Sequence changes in a minibinder designed against a Micrococcales protein-tyrosine-phosphatase

The target was a protein-tyrosine-phosphatase from Micrococcales.

Target sequence: MPAPFRIMTVCTGNICRSPMAEAVLRARFDAAGLGDRVVVDSGGTSSEELGNPVDPRAARVLQDAGYAVPDGTAHQVTPQDIGEHDLLLPMTVRHANHLRRQARTADDAAKVRMYRSFDPESCVAPERDLDIDDPWYGDDAGFVATLRQIEAAADAIVEHVRGRLPR

Starting binder sequence: NEIIEELERMMEELARQIRAVKDKLAKIRKKMARLRRRRGHGGESEEEEELDEEYERYFRIAVRLVARYNDVKEAYDALV

Backbone model:
Amino acid sequence: MPAPFRIMTVCTGNICRSPMAEAVLRARFDAAGLGDRVVVDSGGTSSEELGNPVDPRAARVLQDAGYAVPDGTAHQVTPQDIGEHDLLLPMTVRHANHLRRQARTADDAAKVRMYRSFDPESCVAPERDLDIDDPWYGDDAGFVATLRQIEAAADAIVEHVRGRLPR
Amino acid sequence: NEIIEELERMMEELARQIRAVKDKLAKIRKKMARLRRRRGHGGESEEEEELDEEYERYFRIAVRLVARYNDVKEAYDALV
């Protein structure tokens, strides 16, 4: 059995945006029959939430939409994480730039792709226009809007990764 | 240089196709919104089901185009 294709979603604290994306992508890979071949986890660029679970508001919005809430805790991304993953999906250009600076090699930096570059409505836009805004300071409607942005790119991510899997 | 130029041409063509499909999806969404306003509170009609199926077909095309655009862009970024 070949090693699985590894994806990490990345935001700042790893309690809102990136766990929501993790949950959505896991569900979509499972629905595509690829759950045994693709591993999705998440991380943050900051240590401020290390060890904390998914934000209760993010968990609620995920549950209401029928997703399993990730049971892990906040993790800070390391250069080793970048080397061990095949694809990193930052939520904002600031996250992307942070990951590219951490990457040990040009090949590792090339694994960094803006999450919303896979959204058909925005995929050809420059990276500065592809942020998924932090819902932390908003209300439940802000978390629902974040979930919709995450969902909009998910199918194209699955199709992109499917093309990369060995036969 | 010839490889880079071909990748640029591919990205331009894929971007045009993506825009065309986006326009199609937008038109379907407008039709669905108008139909749902006219219908009121009832369940989904056969006309709405046909529009949902058409939307799904074009959305799958958009998904494949976006995935391919990202593949080509990755190859392009590796060379420049």

All structures were computed, and every effect on binding reflects how a structure prediction model judged the interface rather than any measurement.

The first design, carrying p.Asp71Thr, was predicted to bind more tightly than the starting binder. Asp71, in the binder's second helix, had only grazed target His160 and Arg164, whereas threonine formed a hydrogen bond to His160. Its short, neutral side chain presumably placed a hydroxyl where the histidine could use it. This design became the parent for further changes.

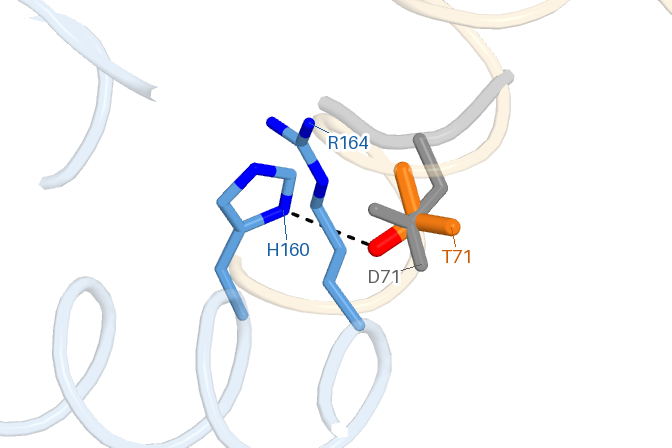
The p.Asp71Thr change beside target His160 and Arg164, with the old side chain in gray, the new one in orange and target residues in blue. Only one of the repeated predictions is pictured each time, with dashes for its possible hydrogen bonds; some don't hold up in repeat predictions, and the text doesn't count them.

When introduced together, p.Val63Arg and p.Asn70Val severely impaired predicted binding, and the complex could not be modelled with confidence. In the parent, Val63 lay against target Asp155, Ala156 and Glu159, while Asn70 hydrogen-bonded to the backbone of target Ser117 and touched Phe118. Arginine might seem suited to the acidic neighbours, but may have been too long for this close helix-to-helix contact. The design could not separate the two changes, and neither was kept.

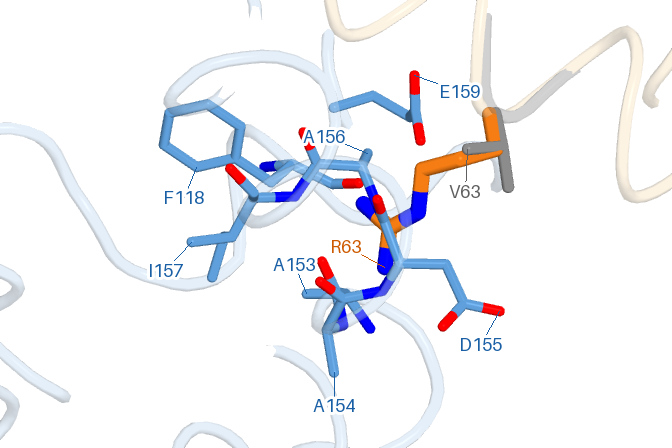
The p.Val63Arg change, laid onto the parent's pose, near target Phe118, Asp155, Ala156 and Glu159.

Applied to the parent, p.Arg29Tyr was predicted to be detrimental to binding. Arg29, in the first helix, had formed a salt bridge with Glu121 in a target loop, while tyrosine made no lasting contact. An ion pair had apparently been given up with nothing gained in return, so arginine stayed.

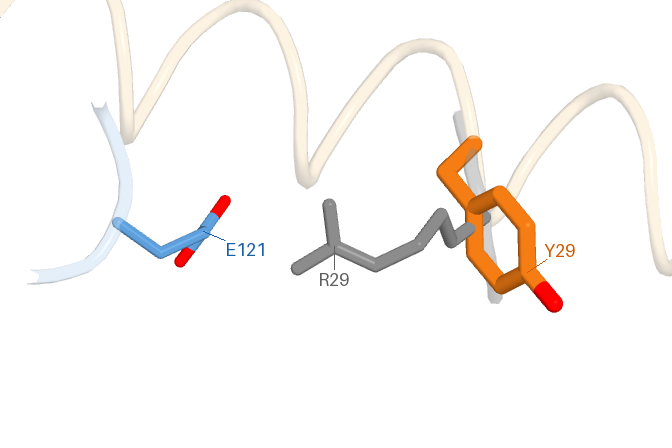
The p.Arg29Tyr change and target Glu121.

After p.Val63Pro, p.Ala67Phe, p.Asn70His and p.Glu74Lys, the modelled interface was far less stable, with no reliable placement of the binder. All four positions lay along the contact face of the second helix. Proline could have distorted that helix, and phenylalanine could have crowded target Glu159 and His160, against which Ala67 had rested. Histidine might not have reproduced the hydrogen bond to target Ser117, and lysine reversed the charge that had paired with target Arg164. Any of these might have contributed, and all were discarded.

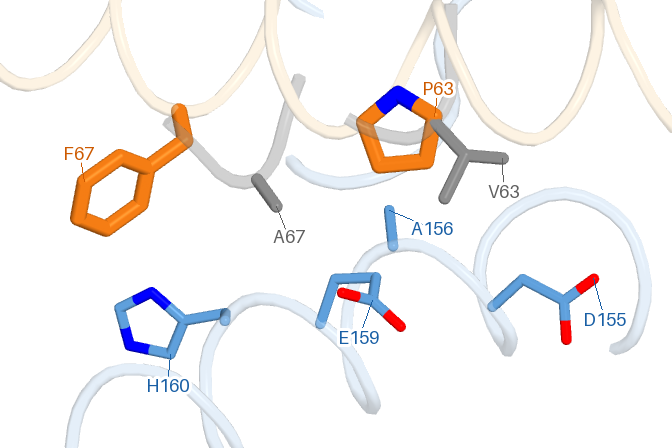
The p.Val63Pro and p.Ala67Phe changes with target Asp155, Ala156, Glu159 and His160.

With p.Arg60Glu and p.Tyr69His, the binder was expected to bind much more loosely, and its position on the target was uncertain. Arg60 had no persistent target contact, while Tyr69 had rested on target Val124. The smaller, more polar histidine may have covered that valine poorly, although the charge reversal at position 60 could also have mattered. The parent was retained.

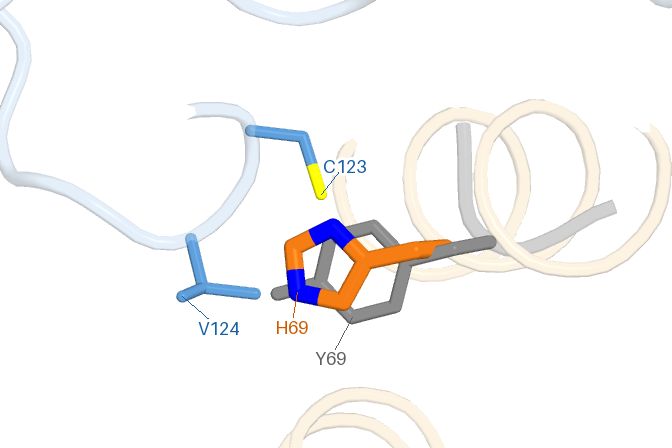
The p.Tyr69His change beside target Cys123 and Val124.

Introducing p.Lys27Glu had essentially no effect on predicted binding. Neither lysine nor glutamate at this first-helix position engaged the target, which probably explained why reversing the charge mattered so little. The change was not carried forward.

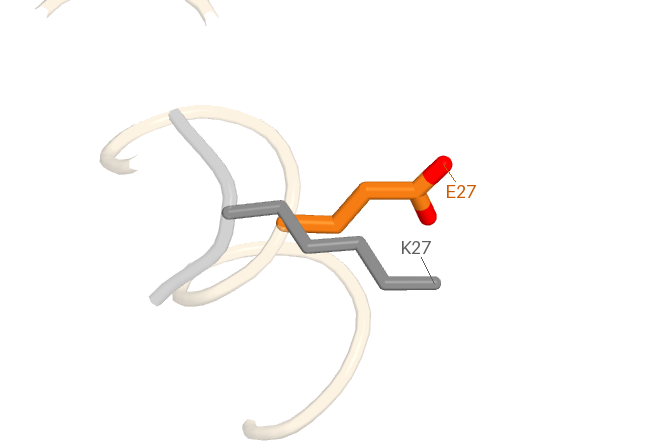
The p.Lys27Glu change, with no target residue near enough to be drawn.

The pair p.Asn70Val and p.Ala78Pro was predicted to be beneficial for binding. Valine gave up the hydrogen bond to the target Ser117 backbone but packed against Phe118 and His160, suggesting that a compact nonpolar group suited the space beside these rings. Position 78, near the binder's C terminus, had no stable contact before or after, and binder Asp77 lost its packing against target Arg113. Although neither change was isolated, valine was evidently tolerated at position 70, making p.Val63Arg the likelier cause of the earlier loss. This design became the parent.

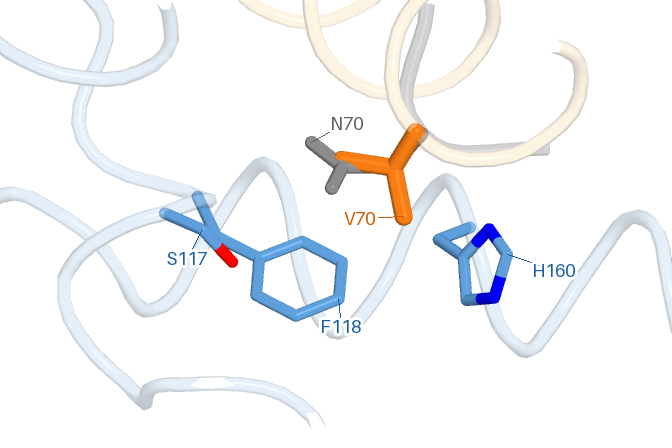
The p.Asn70Val change with target Ser117, Phe118 and His160.

The interface after p.Arg29Lys and p.Glu74Met was plausibly more stable, according to the prediction. Glu74 had touched target Arg113, hydrogen-bonded to His160 and formed a salt bridge with Arg164. Methionine lost the polar interactions, kept the Arg113 contact and reached Leu87 on a target strand. Lys29 did not maintain the salt bridge to target Glu121, and binder Lys22 lost contact with target Pro120. Nonpolar packing by the flexible methionine may have outweighed these losses, but it was not tested alone. Both changes were carried forward.

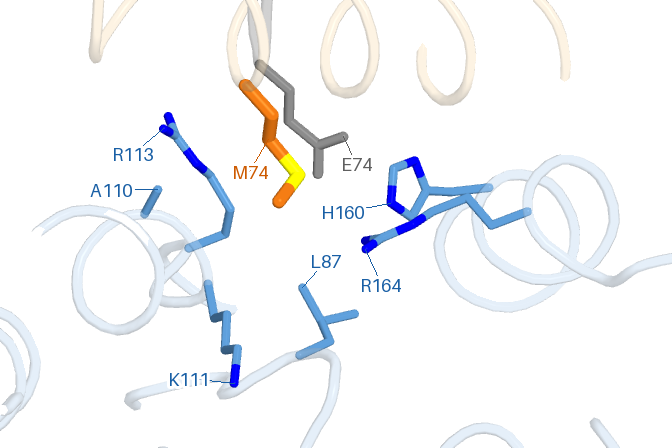
The p.Glu74Met change among target Leu87, Ala110, Lys111, Arg113, His160 and Arg164.

A design with p.Arg39Lys, p.Leu65Pro and p.Asp77Glu was predicted to bind more tightly. The longer Glu77 preserved the salt bridge that aspartate had by then formed with target Arg113, and positions 39 and 65 had no regular contact in either form. Elsewhere, binder Ile18 gained packing against target Val124, while binder Lys29 formed a salt bridge and Tyr55 a hydrogen bond with target Glu121. These gains suggested a small repositioning against the target loop, but could not be assigned to one change. Since proline usually disrupts helices, Pro65 offered no general lesson. All three changes entered the parent.

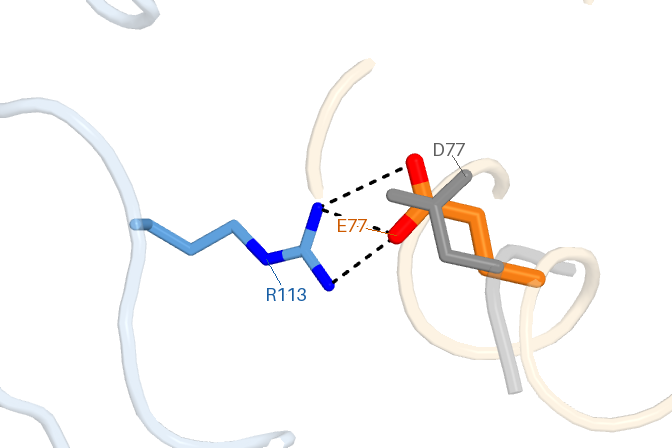
The p.Asp77Glu change and target Arg113.

When introduced alone, p.Ala67Leu greatly impaired predicted binding and left no dependable model of the complex. Ala67 had fitted against Ala156, Glu159 and His160 on a target helix. There was probably room for little more than a methyl group, an interpretation also consistent with the earlier design containing Phe67. Alanine was retained.

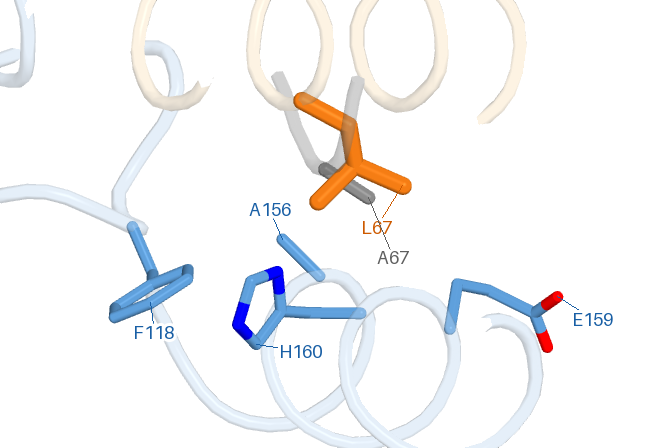
The p.Ala67Leu change with target Phe118, Ala156, Glu159 and His160.

In the first helix, p.Ala15Met was predicted to be about neutral for binding. Methionine packed against target Val124, which alanine had barely reached, but binder Ile18 and Tyr69 both lost their contacts with that valine. The new side chain seemed to replace existing packing rather than add to it, and it was not adopted.

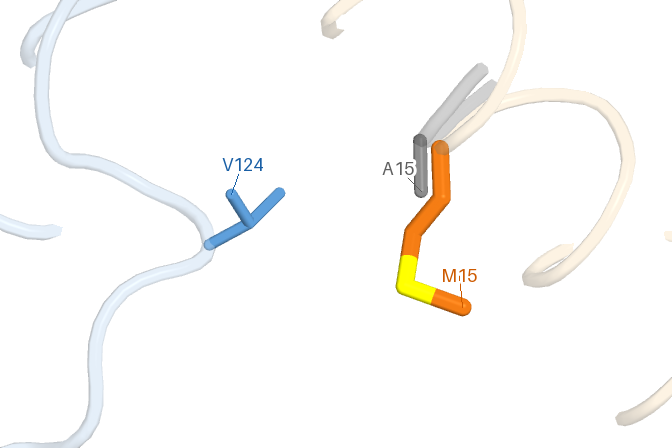
The p.Ala15Met change and target Val124.

The modelled interface after p.Tyr69Phe was about as stable as before. Phenylalanine lay on target Val124 as tyrosine had, although binder Lys22 lost a hydrogen bond to the backbone of target Glu121. The ring therefore appeared sufficient for this contact without its hydroxyl. The parent kept tyrosine.

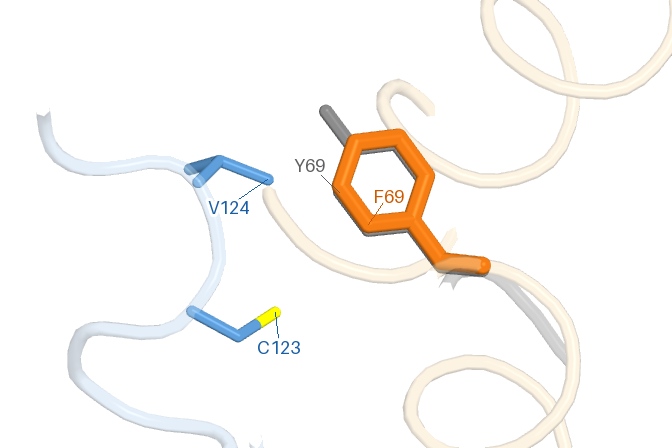
The p.Tyr69Phe change beside target Cys123 and Val124.

With p.Ala62Gly and p.Val70Thr, the binder was predicted to bind far more loosely. In the parent, Ala62 had packed against target Pro120, and Val70 against target Arg113 and Phe118. The new model placed the binder elsewhere, with the Gly62 backbone hydrogen-bonded to target Tyr137 and Thr70 just brushing target Arg57, while Lys22 lost its hydrogen bond to the target Glu121 backbone. Each change removed a nonpolar methyl group, and glycine also tends to loosen helices, so either might have weakened the original fit. Neither was kept.

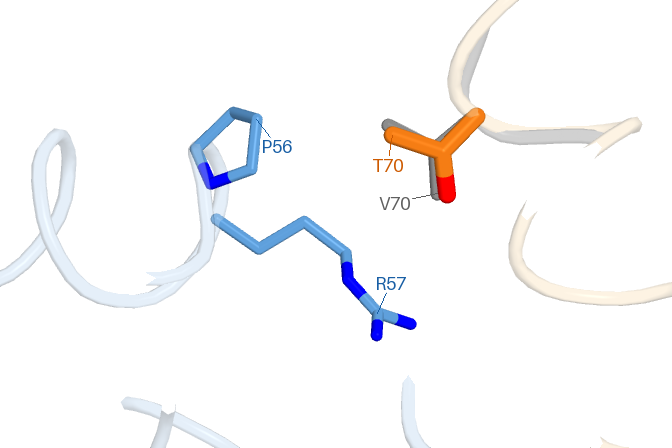
The p.Val70Thr change near target Pro56 and Arg57, with the parent laid onto the new pose.

Introducing p.Met74Trp impaired predicted binding. Methionine had rested on target Arg113 in this parent, whereas tryptophan touched Leu87, Ala110, Lys111, Arg113, His160 and Arg164. The wider contact did not explain the decline, though the large, rigid ring may have fitted awkwardly among these largely polar neighbours. Methionine stayed.

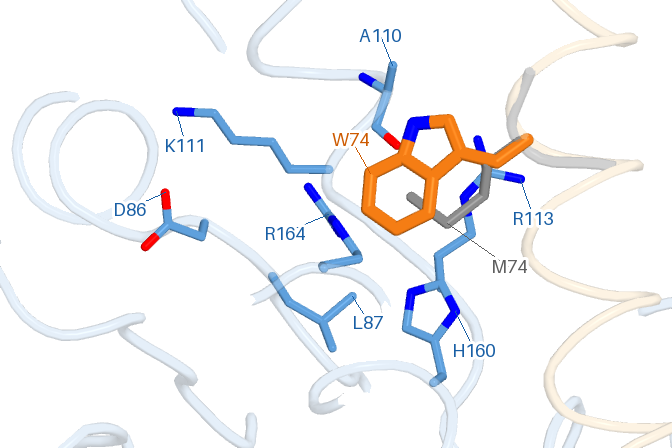
The p.Met74Trp change among target Asp86, Leu87, Ala110, Lys111, Arg113, His160 and Arg164.

Applied to the parent, p.Ile18Asp was predicted to be strongly detrimental, and no trustworthy binding arrangement emerged. Ile18, in the first helix, had covered target Cys123 and Val124. A short, charged side chain presumably could not replace this hydrophobic contact and would have been costly to bury. The change was rejected.

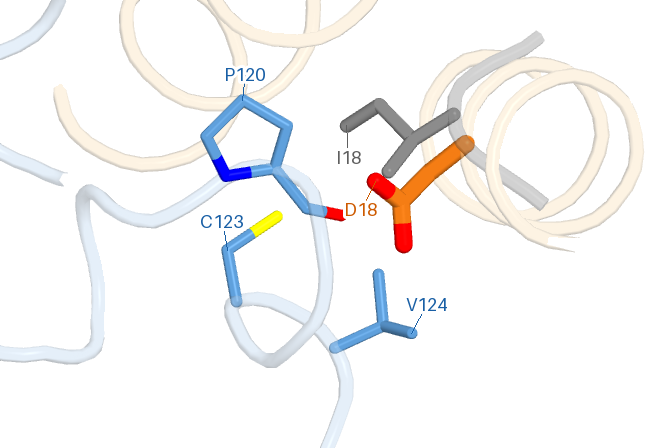
The p.Ile18Asp change, laid onto the parent's pose, near target Pro120, Cys123 and Val124.

After p.Ala20Pro, p.Ala26Val, p.Lys31Glu and p.Glu44Met, the computed interface was plausibly more stable. Val26 packed against target Glu121, which alanine had not steadily contacted. Positions 20 and 31 in the first helix and position 44 in the connecting loop remained without lasting contacts. Binder Thr71 gained packing against target His160, but Lys22 lost its hydrogen bond to the target Glu121 backbone, and Lys73 came close to the like-charged target Arg113. The added reach of valine offered a possible explanation, though no change was isolated. All four were kept.

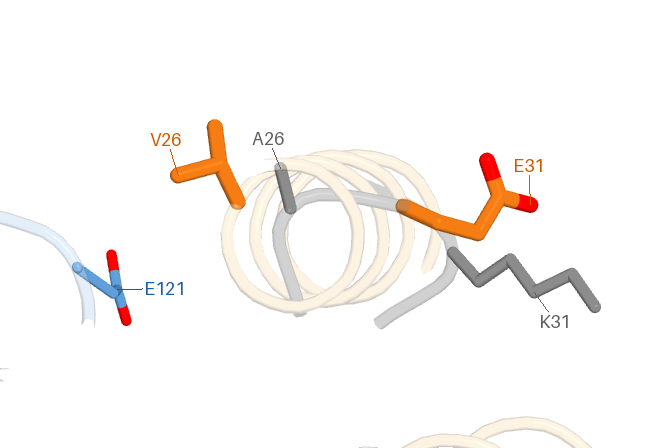
The p.Ala26Val and p.Lys31Glu changes, shown with target Glu121.

This last design was the best overall, with a confidently modelled interface and predicted binding far better than that of the starting binder.

Final binder sequence: NEIIEELERMMEELARQIRPVKDKLVKIKKEMARLRRRKGHGGMSEEEEELDEEYERYFRIAVRPVARYVTVKMAYEPLV

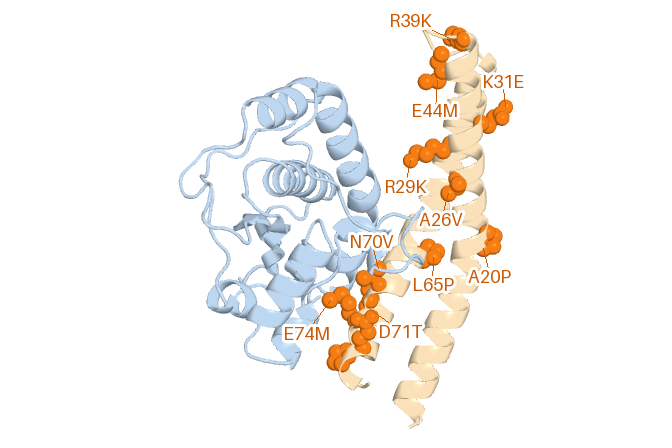
The final complex, with the target in pale blue, the binder in pale orange and side chains that differ from the start as orange spheres.

Overall, the predictions favored a closely fitting second helix with compact, nonpolar side chains at its centre. These were Ala62 against target Pro120, Val63 and Ala67 against the target helix spanning Asp155 to His160, and Val66 (never varied) and Val70 against target Phe118. Further along, they favored threonine at position 71 to hydrogen-bond with target His160, methionine at 74 near Leu87, and an acid at 77 opposite Arg113. The target's Cys123 and Val124 were suited by hydrophobic Ile18 and by tyrosine or phenylalanine at 69, and its Glu121 by a basic residue at 29, supported by Tyr55 and Val26.

The predictions argued against extra bulk at position 67, aspartate at 18, tyrosine at 29 and tryptophan at 74. Less certainly, because these changes came in combinations, they also disfavored arginine or proline at 63, glycine at 62, histidine at 69, and histidine or threonine at 70. A close fit appeared to matter more than touching additional target residues.